How does an antibody grip a surface where long, positively charged side chains lie beside small hydrophobic patches and exposed backbone? Burying a polar group costs it its water, so the binder must offer something in return. That is the problem at this site on the large ribosomal subunit protein uL30 from Actinomycetes.

The target: MSQLKITQVRSTIGARWKQRESLRTLGLRRIRHSVIREDNPQTRGLIAVVSHLVEVAPADASSAGTGGSKK

The starting antibody Fv: VH: QVQLVQSGAEVKKPGSSVKVSCKASGGNFRIYNIHWVRQAPGQGLEWMGEIDPIFGTADYNQRFKGRVTITADESTSTAYMELSSLRSEDTAVYYCARGPTADILFLPGIWGQGTLVTVSS VL: DIVMTQTPLSLSVTPGQPASISCRSSQSLLYSDGSNALHWYLQKPGQSPQLLIYEASNRLSGVPDRFSGSGSGTDFTLKISRVEAEDVGVYYCMQEGDDQDTFGQGTKLEIK

Predicted structure:
Amino acid sequence: MSQLKITQVRSTIGARWKQRESLRTLGLRRIRHSVIREDNPQTRGLIAVVSHLVEVAPADASSAGTGGSKK
Amino acid sequence: QVQLVQSGAEVKKPGSSVKVSCKASGGNFRIYNIHWVRQAPGQGLEWMGEIDPIFGTADYNQRFKGRVTITADESTSTAYMELSSLRSEDTAVYYCARGPTADILFLPGIWGQGTLVTVSS
Amino acid sequence: DIVMTQTPLSLSVTPGQPASISCRSSQSLLYSDGSNALHWYLQKPGQSPQLLIYEASNRLSGVPDRFSGSGSGTDFTLKISRVEAEDVGVYYCMQEGDDQDTFGQGTKLEIK
Repeated sequence: MSQLKITQVRSTIGARWKQRESLRTLGLRRIRHSVIREDNPQTRGLIAVVSHLVEVAPADASSAGTGGSKK
Repeated sequence: QVQLVQSGAEVKKPGSSVKVSCKASGGNFRIYNIHWVRQAPGQGLEWMGEIDPIFGTADYNQRFKGRVTITADESTSTAYMELSSLRSEDTAVYYCARGPTADILFLPGIWGQGTLVTVSS
Repeated sequence: DIVMTQTPLSLSVTPGQPASISCRSSQSLLYSDGSNALHWYLQKPGQSPQLLIYEASNRLSGVPDRFSGSGSGTDFTLKISRVEAEDVGVYYCMQEGDDQDTFGQGTKLEIK
């Protein structure tokens, strides 16, 4: 199972209840807070609701070794 | 198991730069934020900034006004802090630190041994 | 910027007696999930700092249970129920509730 690092990069000020609920379900509580979650359709669905509030990347270094992308 | 090993002490002249390295062994380097904290002789702790290695994004203490650059190299599991335009008040022990566990990724929890940087004319 | 103020700045304690250190922030560190972005560190003489308490009241694994943290919002306290010789050093509170981390100025604990 591959895993994702998910970091909250914007505050919840002005966020709708569905956005706040998706962050809570992901376990994200405040700016700069990060969690590790499995990469599955349920997690991806939660991320999509809050895509403007978070950053997402593979937690596994093997995924990061594919070459010349920034970050 | 997890260790952060920093580069050795340095003596620098005012106006020059220093780059301190912080090599992590054990654990998954890419998921933990790396913090840099300094301590002038006889003084308290001063947070300098942090980097998130996966995203390559760094946050800095504004008091350094762009003199600090923090980077990370996943292939060597090493973080770097470079402080430019050195002044005598930059004489300090410089520490790196990472999150203590996967549940607390964002705090300085496991600390390097410190690197003394002395700035003298 | 959030200002962190510790009191006292220095504390001299007879072994076996309790100690209490206060930390106050200029802004609330309490978040909507009920957590506080306030942490406690100890730096023993000649050593790197070590994390003791995270999120106001949670002891890190391996920290003795004589250490306890309490408080919420802007007022926080670290207590040592019975001070031991190895507890000497400088205690710092730290906030991470805004764009920057900030340490308090430190409280030096000495044995009488």

Residues are numbered sequentially along each chain. All structures and binding effects here are computed predictions, not laboratory measurements.

At the outset, the heavy chain covers the strands around target K5, I36 and A57, while acidic light-chain residues meet target R29, R30 and R32. Each variant is built on and compared with the reference, the best design so far.

What does heavy-chain F55L/F106W do? Predicted binding is about the same, so the reference stays. The leucine still touches target E55 but gives up V56 and A57, while the tryptophan adds a hydrogen bond to target H33. These effects may cancel, or both may be small.

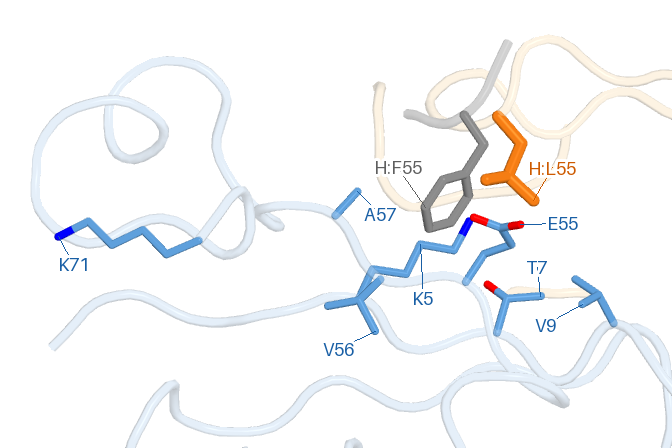
Heavy-chain F55L near target E55, V56 and A57, with the old side chain gray, the new one orange and target residues blue. These views use one predicted model apiece and draw its polar contacts as dashes; some don't hold up in repeat predictions, and the text doesn't count them.

How about heavy-chain R30M/F106Y? This is predicted to diminish binding. Heavy-chain R30 hydrogen-bonds to the backbone of target P58 and A59, which a methionine side chain cannot imitate. That is a possible cause, but the variant cannot be placed reliably.

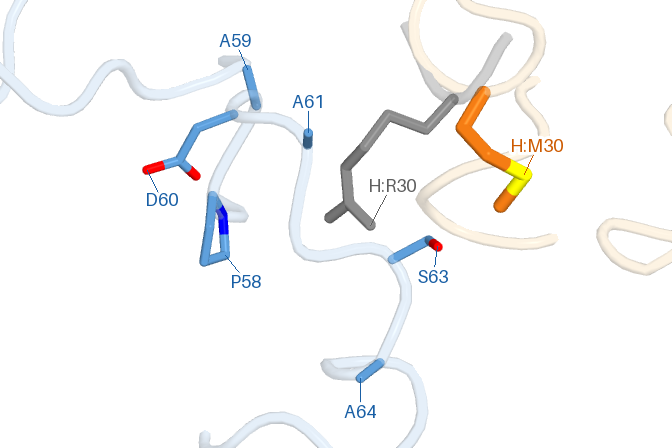
Heavy-chain R30M beside target P58, A59, D60 and A61.

What if light-chain D99Y/D101F trades acids for aromatic rings? The modelled interaction is essentially unchanged, and neither change is kept. The tyrosine settles against target I31, perhaps offsetting the lost salt bridge between light-chain D101 and target R32.

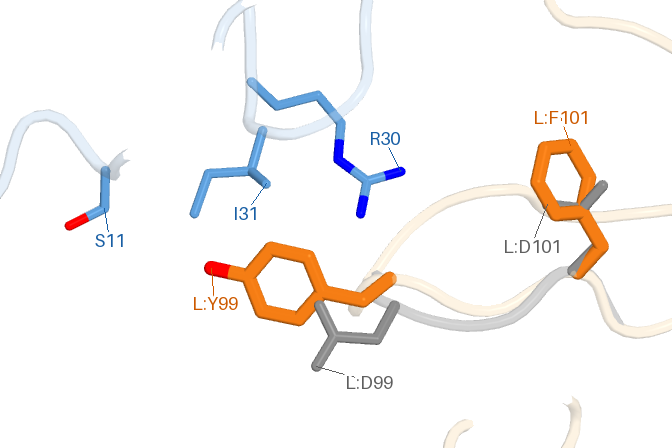
Light-chain D99Y/D101F near target S11, R30 and I31, with the old binder laid onto the new pose.

Where does heavy-chain N33V/F55E lead? To a predicted loss, with an uncertain structure. Valine cannot supply the asparagine's hydrogen bond to target K5, and glutamate would put a negative charge beside target E55.

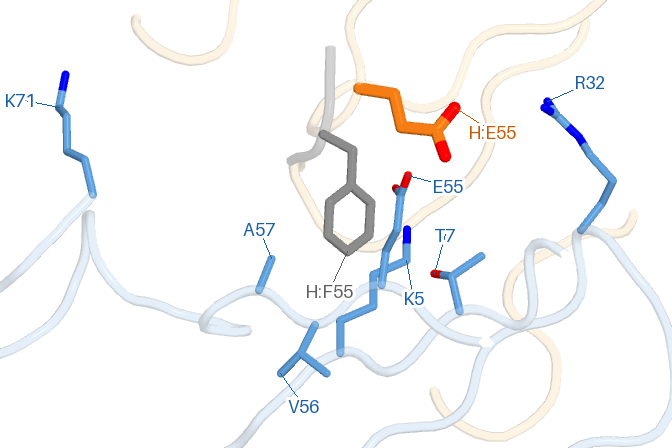
Heavy-chain F55E with target K5, E55, V56 and A57.

What follows from heavy-chain D52I/F55S with light-chain Y31D/A37G? The modelled interaction gets much weaker. No dependable pose emerges, but the changes remove the acid that pairs with target K5 and the rings that rest on target A57 and R30. The blame cannot be divided among them.

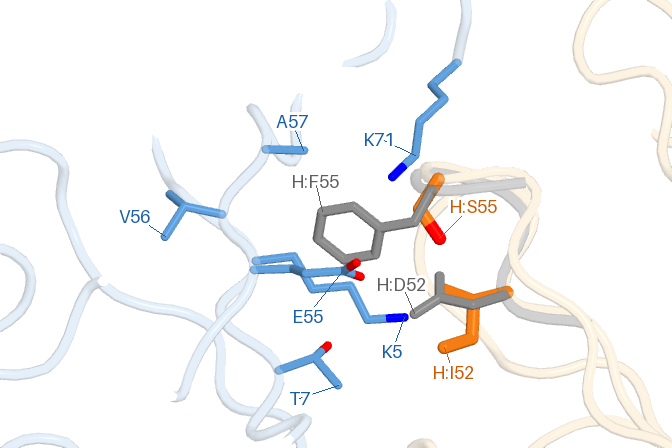
Heavy-chain D52I/F55S laid onto the reference pose, near target K5, E55 and A57.

And heavy-chain R30E/H35D? Binding is predicted to diminish. The new contacts are unknown, though the glutamate loses arginine's hydrogen-bond donors and might be repelled by target D60. The histidine only grazes target R32 in the reference.

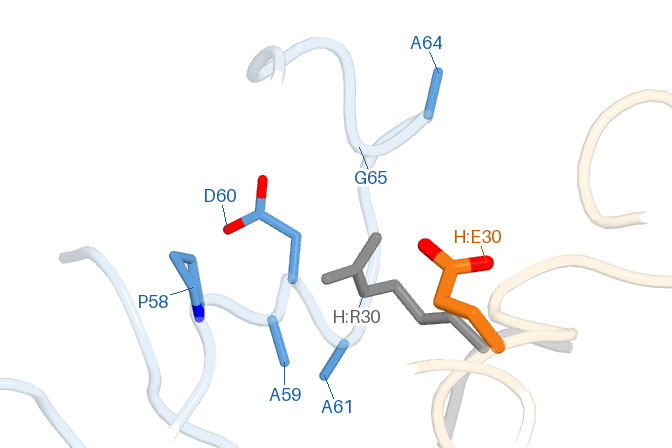
Heavy-chain R30E beside target P58, A59 and D60.

How does heavy-chain R30V/H35Q/I54Y/F106Y fare? It brings a large predicted loss. Valine cannot bond to the target backbone as arginine does, and tyrosine may crowd the spot where isoleucine meets target K5 and A57. Without a trustworthy structure, both remain conjectures.

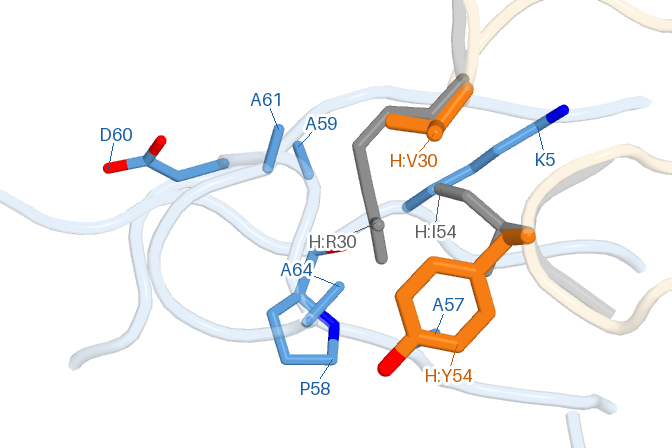
Heavy-chain R30V/I54Y laid onto the reference pose, near target K5, A57, P58 and A59.

What about heavy-chain I31L/I54F/F55R with light-chain D98E? The modelled interaction gets weaker, and the geometry is unresolved. The original heavy-chain residues cover target I36, A57 and A59, so reshaping them together may spoil the fit, although no single change can be faulted.

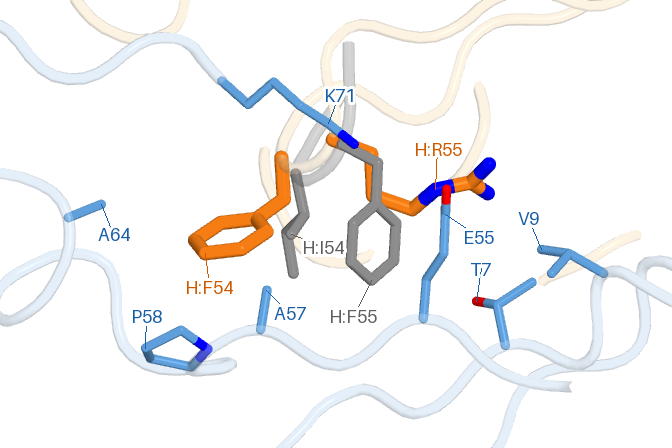
Heavy-chain I54F/F55R laid onto the reference pose, near target T7, E55 and A57.

What comes of heavy-chain F55P with light-chain E96D? A predicted loss, again without a settled pose. Proline removes the ring lying along target E55 to A57 and constrains the loop, while the shorter acid may alter the pairing with target R30.

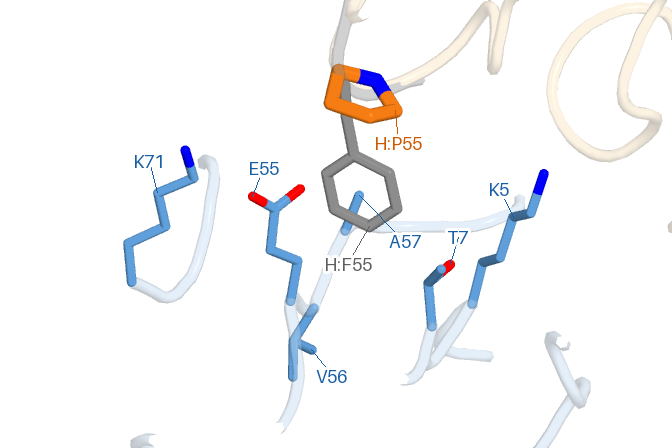
Heavy-chain F55P with target E55, V56 and A57.

What happens with heavy-chain F106N and light-chain S32Y/D98T/D99P? This variant is predicted to boost binding and becomes the reference. The asparagine stays against target H33 and adds a hydrogen bond to the backbone of target S34. Where light-chain S32 has no lasting contact, tyrosine lies against target R24 and R29 and hydrogen-bonds to the backbone of R24 and L28.

Light-chain T98 and P99 have no steady partners, and the bond from position 98 to target R32 disappears. The asparagine and tyrosine are thus plausible contributors, as both satisfy exposed backbone, but neither is tested alone.

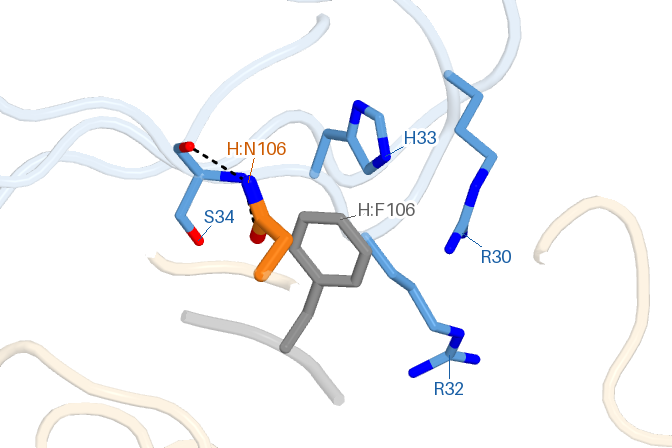
Heavy-chain F106N with target R30, R32, H33 and S34.

How does this reference respond to heavy-chain I31E/N33Y with light-chain D33Q/E55W? Its modelled interaction gets far weaker. The variant's placement is unclear, but both light-chain acids that pair with target R29 are gone, and a charge replaces the isoleucine against target I36 and A59.

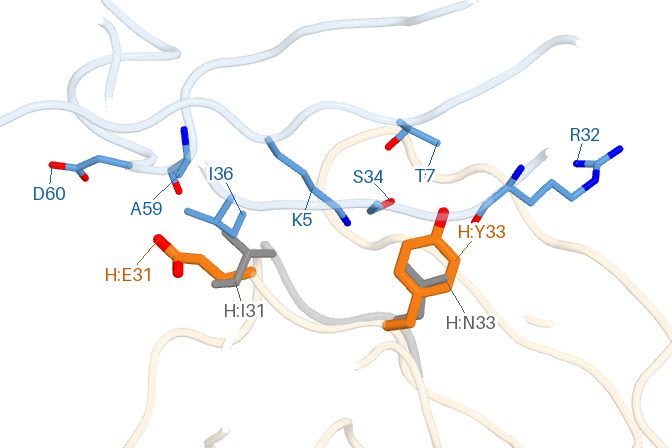
Heavy-chain I31E/N33Y laid onto the reference pose, near target K5, R32, I36 and A59.

What if heavy-chain F55R comes with light-chain E96N? The result is a predicted gain, and both changes are carried forward. Arginine keeps contact with target T7 and trades the ring's broader packing for a salt bridge to target E55. Asparagine retains a backbone hydrogen bond with target R30, but loses the salt bridge there and a hydrogen bond to target H33. The new charge pair may outweigh those losses, though F55R also appears in an earlier losing variant, so its companions evidently matter.

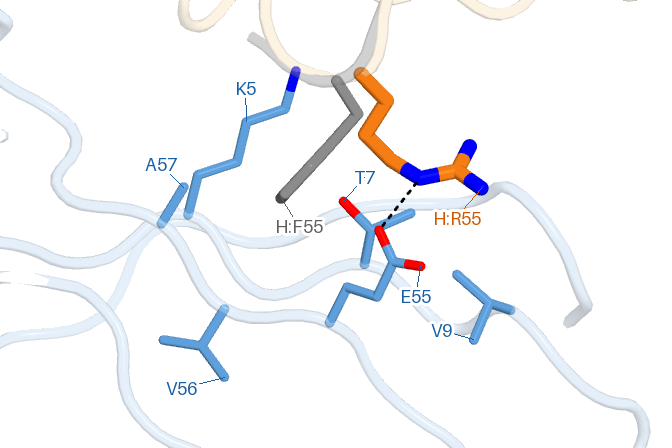
Heavy-chain F55R with target T7, E55, V56 and A57.

What is the effect of heavy-chain L105V with light-chain D101A? The modelled interaction gets stronger, making this the reference. Valine keeps target S34 but releases V35 and I36, and alanine replaces an acid that now only brushes target R30. Elsewhere, heavy-chain R30 gains a backbone hydrogen bond with target K5, while heavy-chain A102 eases off target I36. These contacts do not readily explain the gain.

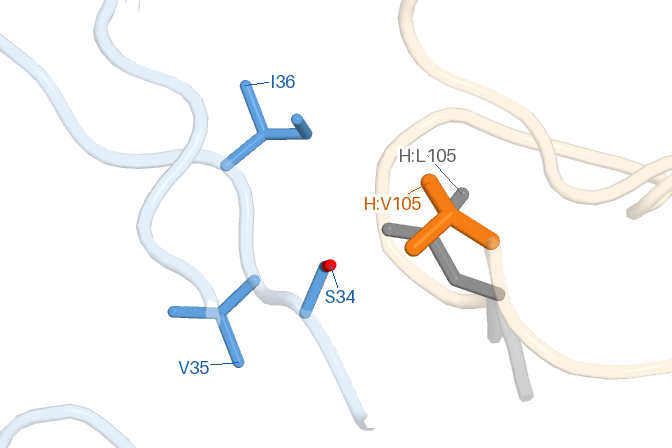
Heavy-chain L105V beside target S34, V35 and I36.

And heavy-chain R30L with light-chain P99N? This is predicted to diminish binding sharply. Leucine preserves the backbone bond with target K5 but loses the hydrogen bond to target P58 and the packing against A59 and A61. Light-chain position 99 scarcely reaches the target either way, so losing the arginine is the likelier cause.

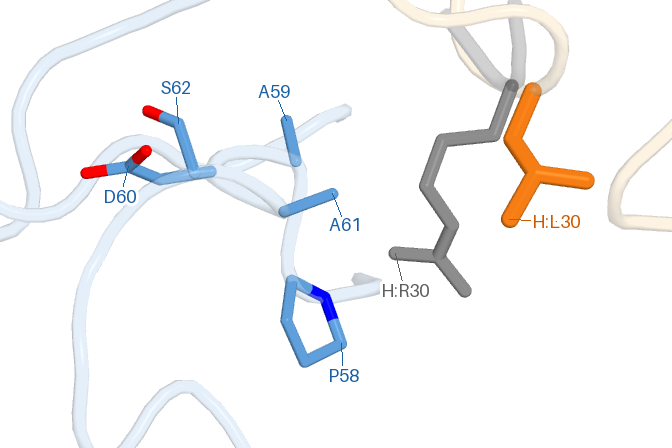
Heavy-chain R30L beside target P58, A59 and A61.

What does heavy-chain I31S/V105I bring? A predicted loss. Serine forms hydrogen bonds with target K5 and A59, and the new isoleucine reaches target V35 and I36. Yet position 31 gives up its nonpolar packing against target I36 and A59, which may be worth more than bonds that compete with water.

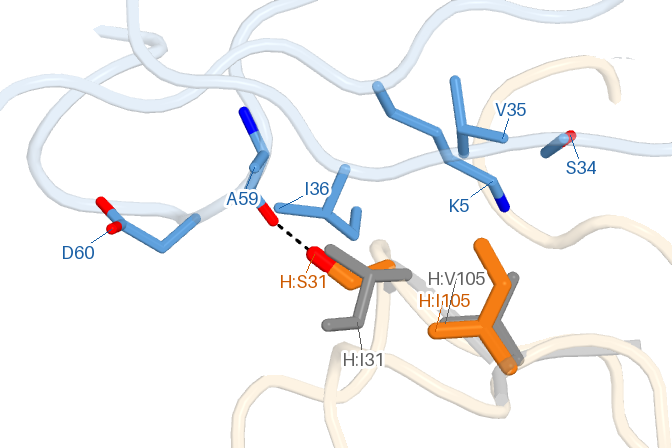
Heavy-chain I31S/V105I with target K5, S34, V35, I36 and A59.

How about heavy-chain R55F/A102E? The modelled interaction gets weaker. Phenylalanine spreads over more target surface but forfeits the salt bridge to target E55, while glutamate finds no firm partner near target Q3 and I36. Either the lost pair or the unpaired charge could be responsible.

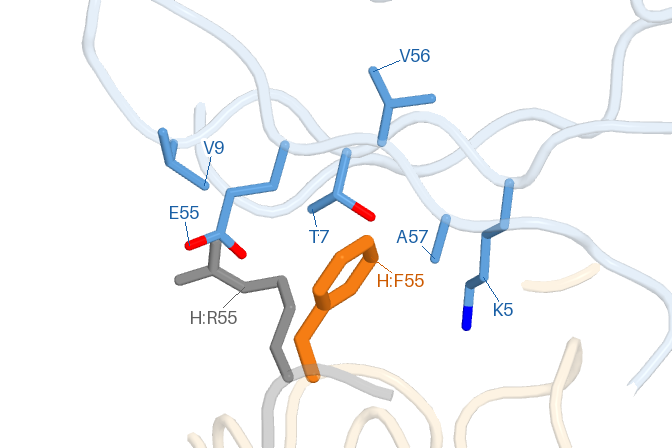
Heavy-chain R55F with target K5, T7, E55, V56 and A57.

What results from heavy-chain R30N with light-chain N96D/G97L/P99Y? The combination is predicted to diminish binding. Aspartate restores a salt bridge to target R30, and tyrosine leans on target R32. However, the short heavy-chain asparagine only skims the target loop around A59, and heavy-chain I54 loses its packing against target A57, which may outweigh those additions.

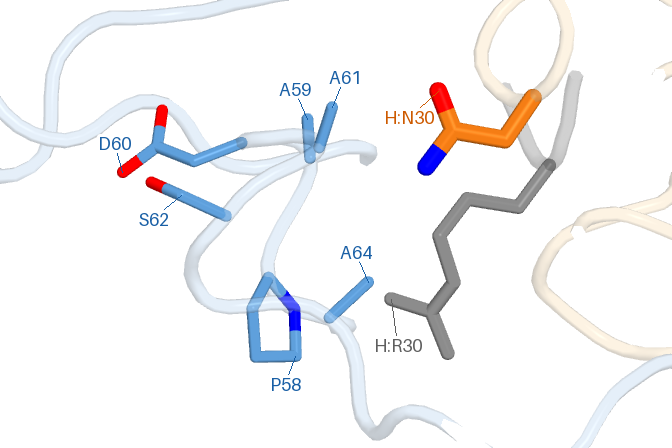
Heavy-chain R30N beside target P58, A59, D60 and A61.

The best design overall carries heavy-chain F55R/L105V/F106N and light-chain S32Y/E96N/D98T/D99P/D101A, for a large predicted gain over the start and a confidently modelled interface.

Its sequence: VH: QVQLVQSGAEVKKPGSSVKVSCKASGGNFRIYNIHWVRQAPGQGLEWMGEIDPIRGTADYNQRFKGRVTITADESTSTAYMELSSLRSEDTAVYYCARGPTADIVNLPGIWGQGTLVTVSS VL: DIVMTQTPLSLSVTPGQPASISCRSSQSLLYYDGSNALHWYLQKPGQSPQLLIYEASNRLSGVPDRFSGSGSGTDFTLKISRVEAEDVGVYYCMQNGTPQATFGQGTKLEIK

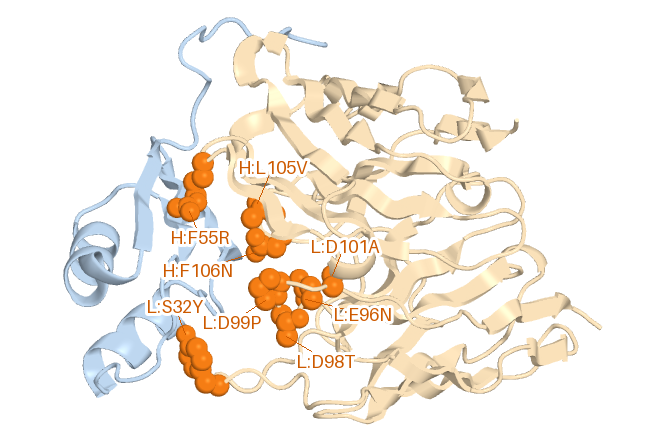
The whole final complex, with the target pale blue, the binder pale orange and side chains that differ from the start as orange spheres.

So what does this target want? On the heavy chain, the predictions favor arginine at 30 to hold the target loop from P58 to A61, and isoleucines at 31 and 54 against target I36, A59 and A57. They favor matched charges, with heavy-chain D52, R55 and D59 facing target K5, E55 and R32 respectively, and compact heavy-chain V105 and polar N106 beside target S34.

On the light chain, they favor tyrosines at 31 and 32 along the target's arginines, acids at 33 and 55 for target R29, and neutral residues at 96 and 98 making backbone bonds with target R30. Not every acid is needed, even on so basic a surface.

Because changes always come in groups, each preference is an inference. Still, the predictions argue against replacing heavy-chain R30 or I31, putting a ring at heavy-chain 54, or stripping the acids that serve target K5 and R29.